The binder covered a mixed patch on its target, a DUF1877 domain-containing protein from Streptomycetaceae. Hydrophobic side chains from strands, loops and a helix lay among acidic residues and exposed backbone groups.

Target sequence: MSPCGRLSVAPGTISGMGVRYDYFAAADDAGALARLHGDLGAVDDEFGLTGLKGADPDLILGPVEAGLTGRSVAEVEDDPRFTRLISDPQAEDRCLVTLTGTLRDALAGARPERLGQTAMTVVSGPEDSAGWDADLLADFLQRLAELSRHARVTHQQLYCLISL

The starting design, a 77-residue minibinder: MSRKKMYVFVQFMGIIYRFFFELLEDGTTEAFIEVEGKKYRAILDKDGNFVENDDLPDEIKRLAKSKHKRFLKQLRQ

Here is the predicted structure of the unmutated complex.
């Protein structure tokens, strides 16, 4: 029933912004939380992915890791670190989640061709239908793989800050 | 002592969905859902099935089940 011309703007959305997804590496959960609060020096943003739209880790990273590793989505999502919330669960405008070490390692070890194939498989799968462009997802995975390679070399974990 | 509560939000297809989940004493989850200024309420069982809900579009039900799964997993930690 909603008019096609109405912008999908929720209360509290600042002009054109929407939900932001910022992927980054940190040494541990405390370091990641410090970035949320601004208490420590910034993580090296040259490898981070900031300002992304529609890149929700809970919706896309299970199928991605499953595709890269041959595991089922259920097995991947059962990992304690799969999108584990480490920030205040009642914060209404920001949350910080962890990514799995197995995802980091799978992305870091994947060749560009494999990442492109995975993006196509995920877009064609039952858990992602009309919402994804395969080329956009492939570009996202290539960039996330660069972050993952950096994180593995520097012994860091991956995180996603989700903000309004 | 404190009740198990979690606020979750996601942007999907350009639309922002906000969910507030609370685990009830009977093991079900109460969900308050806000989408484009409209508010909905639902009760989900431990398996993510809707046992009571306002008239919800199917897409909202799908997203709510997904985020409810994340909420229950978080409670196990």
């Amino acid at each position: 029933m909603s008019p096609c011309g109405r912008l999908s703007v929720a209360p509290g959305t600042i002009s054109g912004m929407g939900v932001r997804y910022d992927y980054f590496a940190a040494a541990d959960d405390a370091g990641a939380l410090a970035r949320l609060h601004g208490d420590l020096g910034a993580v090296d943003d040259e490898f981070g992915l900031t300002g992304l739209k529609g890149a929700d880790p809970d919706l896309i990273l299970g199928p991605v890791e499953a595709g890269l590793t041959g595991r089922s989505v259920a097995e991947v999502e059962d990992d304690p670190r799969f999108t584990r919330l480490i920030s205040d669960p009642q914060a209404e405008d920001r949350c910080l989640v962890t990514l799995t070490g197995t995802l980091r390692d799978a992305l870091a070890g994947a060749r560009p061709e494999r990442l492109g194939q995975t993006a196509m498989t995920v877009v064609s799968g039952p858990e992602d239908s009309a919402g994804w462009d395969a080329d956009l997802l492939a570009d996202f995975l290539q960039r996330l793989a660069e972050l993952s390679r950096h994180a593995r070399v520097t012994h860091q974990q991956l995180y996603c800050l989700i903000s309004l | 002592m404190s009740r198990k509560k979690m606020y979750v939000f996601v942007q999907f297809m350009g639309i922002i969905y906000r969910f507030f989940f609370e685990l009830l004493e009977d093991g079900t989850t109460e969900a308050f859902i806000e989408v484009e200024g409209k508010k909905y309420r639902a009760i989900l069982d431990k398996d993510g099935n809707f046992v009571e809900n306002d008239d919800l579009p199917d897409e909202i039900k799908r997203l709510a089940k997904s985020k409810h799964k994340r909420f229950l997993k978080q409670l196990r930690q």

The binder's first strand ran past target Pro89, Leu164 and Val19, while its helix faced target Asp56, Asp58, Leu59 and Leu85. All structures and binding outcomes here were computed, and none was measured. Each trial altered the best design so far, called the template, and was compared with it.

## Trial 1: Positions 11, 14, 16 and 63

Gln11→Asn in the first strand, Gly14→Ala in a loop, Ile16→Lys in the second strand and Leu63→Ile in the helix together underperformed by a wide margin in silico. The binder shifted, and Asn11 kept a hydrogen bond to target Val19 but lost the backbone bond to target Tyr21. Lys16 only grazed the surface where isoleucine had nestled, and Ile63 lost hold of target Leu59. Position 14 made no lasting contact either way, and the cost could not be assigned to one substitution.

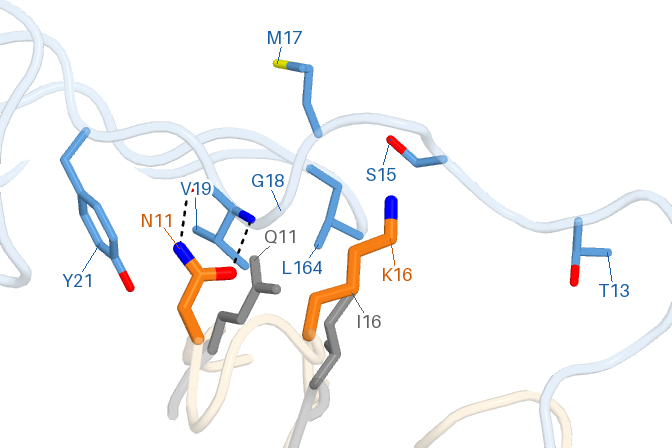
Gln11→Asn and Ile16→Lys, with old side chains in gray, new ones in orange, and target residues including Val19, Tyr21 and Leu164 in blue. Here and below, any dashes link polar atoms that lie close in one sampled model; the text counts only contacts that most of the models share.

## Trial 2: Position 18

Arg18→Ile, in the second strand, roughly matched the template and was not kept. Arginine had brushed target Leu164, whereas isoleucine leaned on target Leu7, a hydrophobic contact that brought no clear predicted benefit.

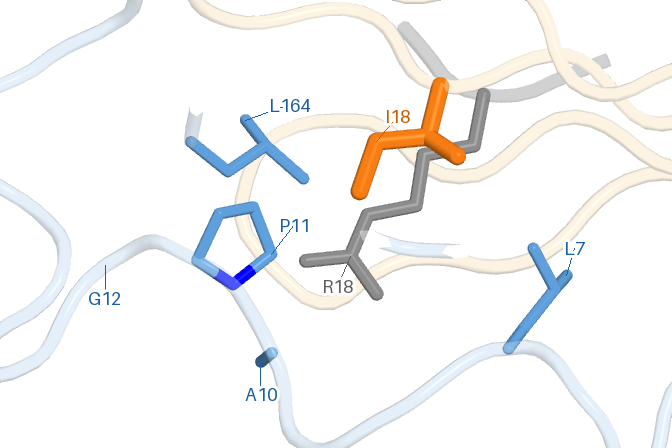
Arg18→Ile near target Leu7, Pro11 and Leu164.

## Trial 3: Position 5

With Lys5→Pro in the first strand, the design underperformed in silico. Both residues rested against target Gln90, and the binder even gained contacts elsewhere, so the interface offered no obvious explanation. Proline lacks a backbone amide hydrogen and may have strained the strand.

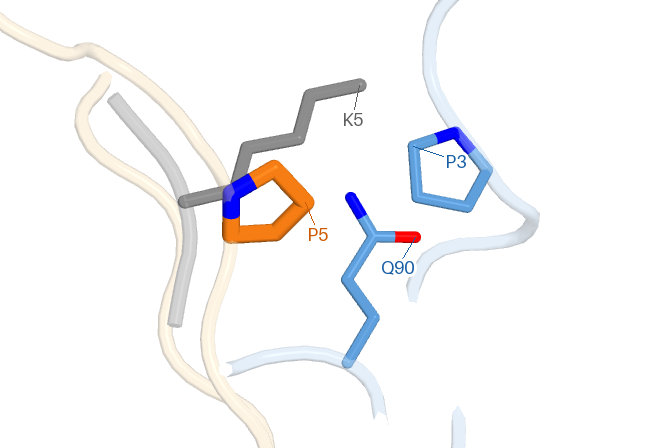
Lys5→Pro with target Pro3 and Gln90.

## Trial 4: Positions 9, 16, 20 and 34

The strand substitutions Phe9→His, Ile16→Arg, Phe20→Tyr and Glu34→Gln underperformed heavily in silico. The binder could no longer be placed reliably on the target. In the template, Phe9 and Ile16 had both covered target Val19 and Leu164, while the other two positions had no stable contact. Making that hydrophobic pair more polar was a plausible cause, though it was not tested separately.

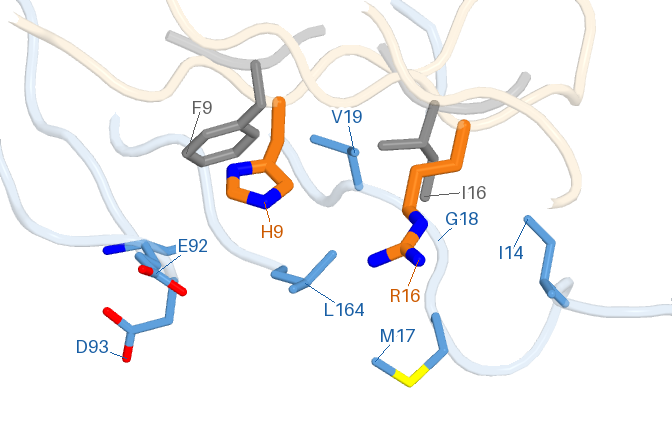
Phe9→His and Ile16→Arg with target Val19, Asp93 and Leu164.

## Trial 5: Position 66

Ser66→Thr, in the helix, outperformed the starting design in silico and became the template. Serine had hardly reached target Asp58 and Leu59, but threonine settled against both, probably helped by its extra methyl group. The binder also shifted, its Arg70 forming a salt bridge with target Asp58 as its Gln77 lost a hydrogen bond to the target backbone.

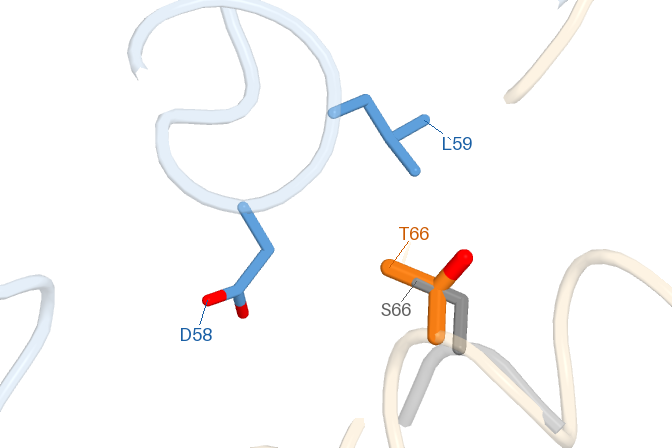
Ser66→Thr beside target Asp58 and Leu59.

## Trial 6: Position 1

At the binder's N-terminus, Met1→Tyr made little computed difference, and the template stood. Neither residue held a lasting target contact in this comparison, so the ring apparently had little to offer.

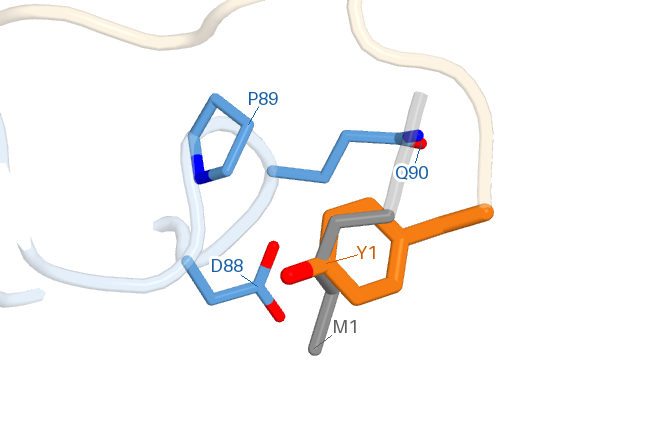
Met1→Tyr with target Asp88, Pro89 and Gln90.

## Trial 7: Position 10

Val10→Thr, in the first strand, outperformed the template in silico and was carried forward alongside Thr66. Valine had simply rested against target Asp56, whereas threonine formed hydrogen bonds with target Asp56 and Tyr21. The two side chains have similar branched shapes that suit strands, so the gain probably came from offering polar neighbors a hydroxyl in place of a methyl group.

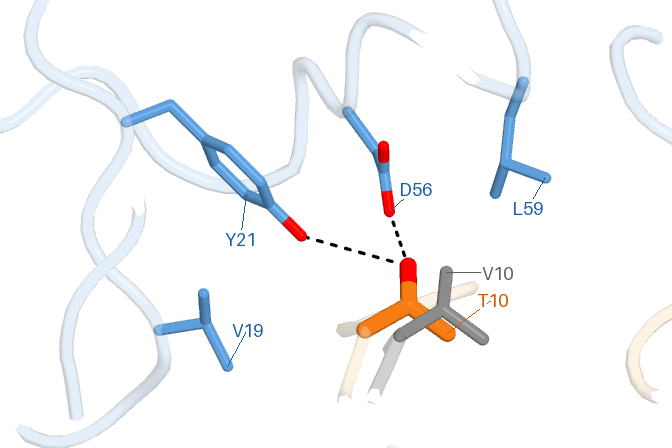
Val10→Thr among target Val19, Tyr21, Asp56 and Leu59.

## Trial 8: Positions 9, 13, 18 and 32

A design combining Phe9→Trp, Arg18→Ala and Phe32→Ser in the strands with Met13→Phe in a loop underperformed in silico. Trp9 reached target Glu92 and Cys95 but gave up target Val19, Ile162 and Ser163, suggesting that the larger ring fitted poorly. Ser32 also lost phenylalanine's contact with target Pro3, so the blame may have been shared. Position 13 still met target Gly131, and position 18 remained peripheral.

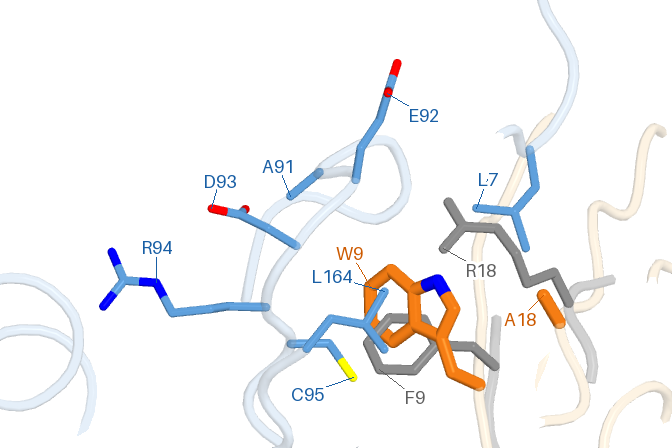
Phe9→Trp and Arg18→Ala with target Leu7, Glu92, Arg94, Cys95 and Leu164.

## Trial 9: Position 9

On its own, Phe9→Leu in the first strand underperformed in silico. Leucine retained target Val19, Ser163 and Leu164 but fell short of target Asp93, Arg94 and Ile162. Hydrophobicity alone seemed insufficient, since phenylalanine's flat ring spanned a site that neither leucine nor tryptophan had fully covered.

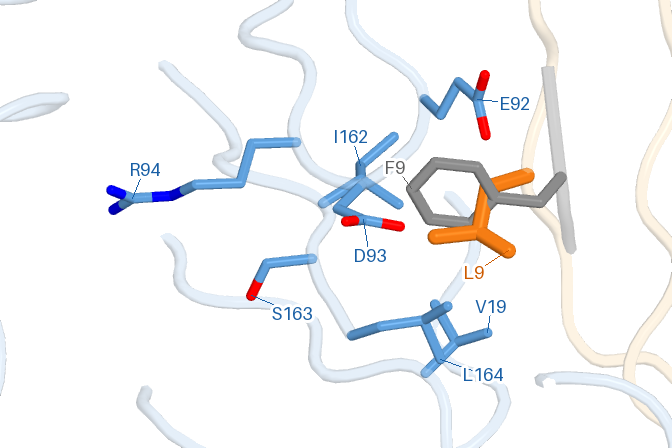
Phe9→Leu among target Val19, Asp93, Arg94, Ile162 and Leu164.

## Trial 10: Position 18

The second-strand substitution Arg18→Pro underperformed in silico. Arginine had only skimmed target Glu92 and Leu164, and proline made no persistent contact. Because isoleucine had been tolerated here, disruption of the strand's backbone was a likelier cause than the loss of charge.

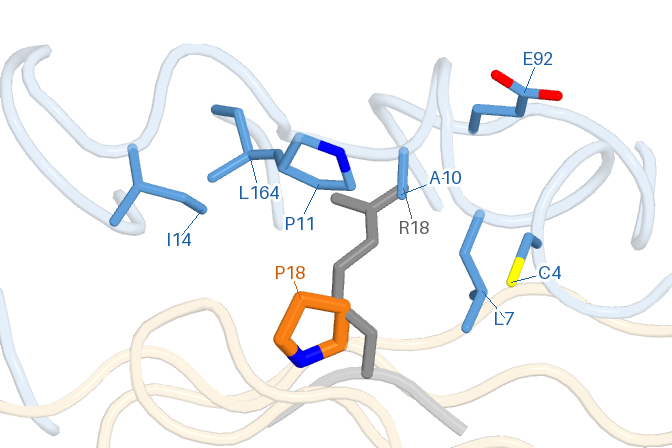
Arg18→Pro with target Leu7, Glu92 and Leu164.

## Trial 11: Positions 5, 11, 32 and 74

Lys5→Met, Gln11→Gly and Phe32→Leu in the strands, plus Gln74→Tyr in the helix, greatly underperformed in silico. The binder moved, and Gly11 lost glutamine's hydrogen bonds to target Val19 and Tyr21. Met5 traded target Gln90 for Pro89, Leu32 lost target Pro3, and Tyr74 lay against target Leu85 and Pro89. Flexible glycine in place of an anchoring residue was a likely culprit, although its effect was not isolated.

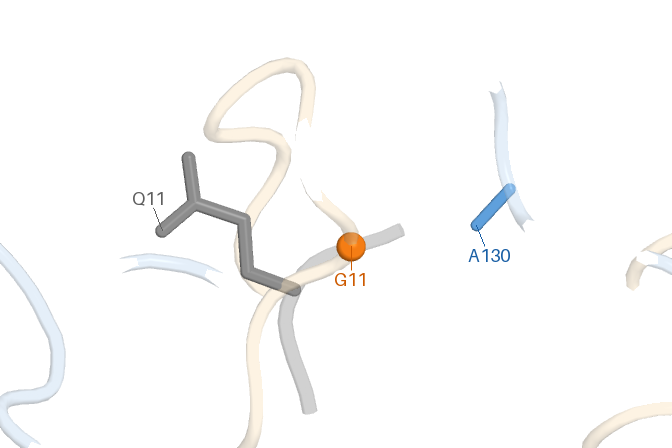
Gln11→Gly near target Ala130, with the old binder overlaid on the new pose.

## Trial 12: Positions 7, 16, 18 and 31

Tyr7→Lys, Ile16→Tyr, Arg18→Glu and Ala31→Val, all in strands, came out about level with the template and were not adopted. In a shifted pose, position 7 exchanged its backbone hydrogen bond with target Pro89 for a bond to the backbone of target Glu92. Tyr16 still covered target Val19 and Leu164, while Glu18 and Val31 made no stable contact. Gains and losses may have cancelled.

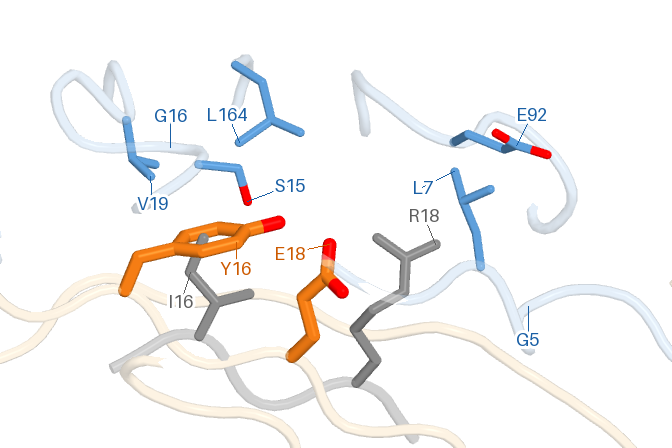
Ile16→Tyr and Arg18→Glu with target Leu7, Val19, Glu92 and Leu164.

## Trial 13: Position 11

With Gln11→Tyr in the first strand, the binder underperformed in silico. Tyrosine kept the backbone hydrogen bond to target Tyr21 and touched target Gly18, Val19 and Lys53, but the bond to the target's Val19 backbone disappeared. Extra bulk apparently could not replace a well-placed amide.

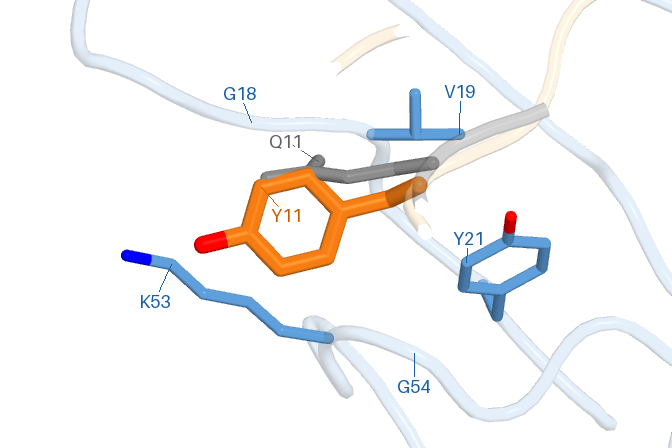
Gln11→Tyr beside target Gly18, Val19, Tyr21 and Lys53.

## Trial 14: Positions 7, 62, 66 and 74

Tyr7→Phe in the first strand, joined by Arg62→Tyr, Thr66→Ile and Gln74→Tyr in the helix, outperformed the template in silico, and all four were kept. Phe7 preserved tyrosine's contacts, and Tyr62 stayed against target Glu127 without arginine's salt bridge. Thr66, which in this template had bonded to target Asp128, gave way to an isoleucine pressed against target Asp58 and Leu59. Tyr74 covered target Leu85 and Pro89, where glutamine had only grazed the leucine.

Better hydrophobic packing along the helix was a reasonable explanation, but no single substitution could claim it. Tyr74 had also appeared in the much poorer design of trial 11.

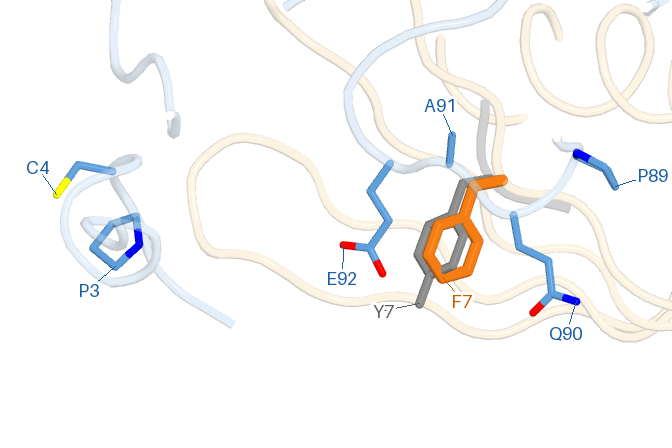
Tyr7→Phe with target Pro89, Gln90 and Glu92.

## Trial 15: Position 2

Ser2→Asn, in the N-terminal loop, left the prediction essentially unchanged and was set aside. Both side chains only brushed the target loop around Gln90, consistent with a minor role.

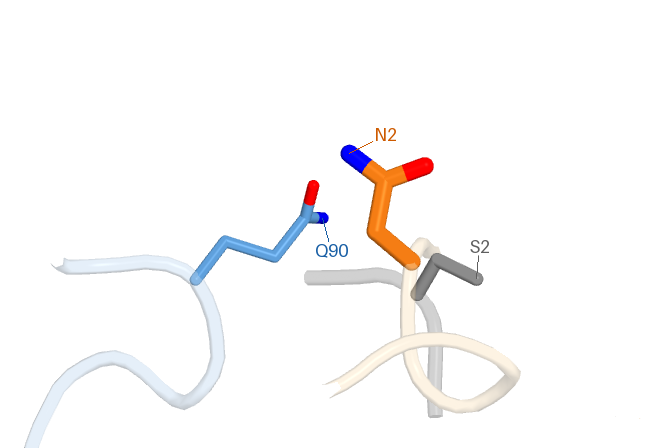
Ser2→Asn near target Gln90.

## Trial 16: Positions 5, 7, 34 and 74

Together, Lys5→Arg, Phe7→Leu and Glu34→Asp in the strands and Tyr74→Asp in the helix underperformed in silico. As the binder shifted, Leu7 lost the backbone hydrogen bond with target Pro89, and Asp74 kept target Leu85 but no longer reached that proline. Arg5 scarcely met target Gln90, and position 34 stayed off the interface. A looser hold on this target loop may have been responsible, though the four effects could not be separated.

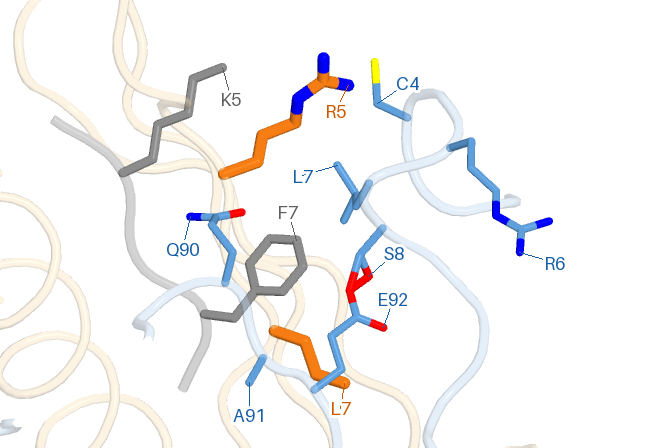
Phe7→Leu and Lys5→Arg with target Gln90, Ala91 and Glu92.

## The final design

The best design came from trial 14 and far outperformed the start in silico, with a confidently predicted interface. It carried Tyr7→Phe, Val10→Thr, Arg62→Tyr, Ser66→Ile (by way of threonine) and Gln74→Tyr.

Final sequence: MSRKKMFVFTQFMGIIYRFFFELLEDGTTEAFIEVEGKKYRAILDKDGNFVENDDLPDEIKYLAKIKHKRFLKYLRQ

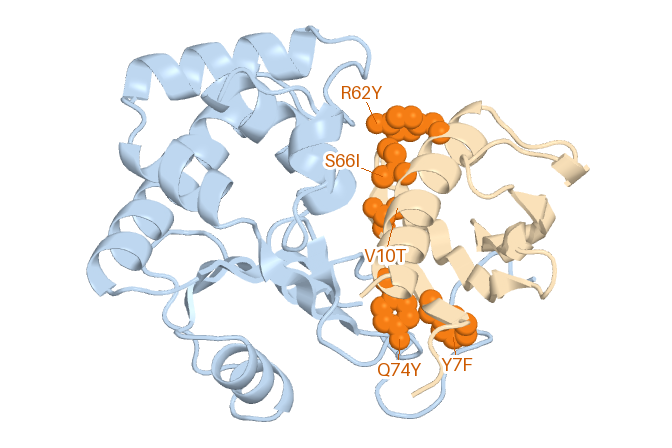
The final complex, with the target in pale blue, the binder in pale orange and side chains that differ from the start as orange spheres.

The predictions favored a first strand anchored by three neighbors: phenylalanine at 9 to span target Val19, Arg94, Ile162 and Leu164, threonine at 10 to bond with target Tyr21 and Asp56, and glutamine at 11 to reach the backbone of target Val19. Isoleucine or tyrosine at binder position 16 covered the adjoining hydrophobic surface. An aromatic residue at 7 accompanied the backbone bond to target Pro89, though lysine was tolerated in one combination.

Along the binder's helix, the predictions favored a branched side chain larger than serine at 66, facing target Leu59. Tyrosines at 62 and 74 were supported only as part of a group, while binder Lys67 and Arg70 supplied positive charge to the acidic patch at target Asp56 and Asp58.

The predictions went against proline at binder strand positions 5 and 18, leucine at 9 and tyrosine at 11. Less directly, the combined trials argued against histidine or tryptophan at 9, shorter residues at 11 and positive charge at 16.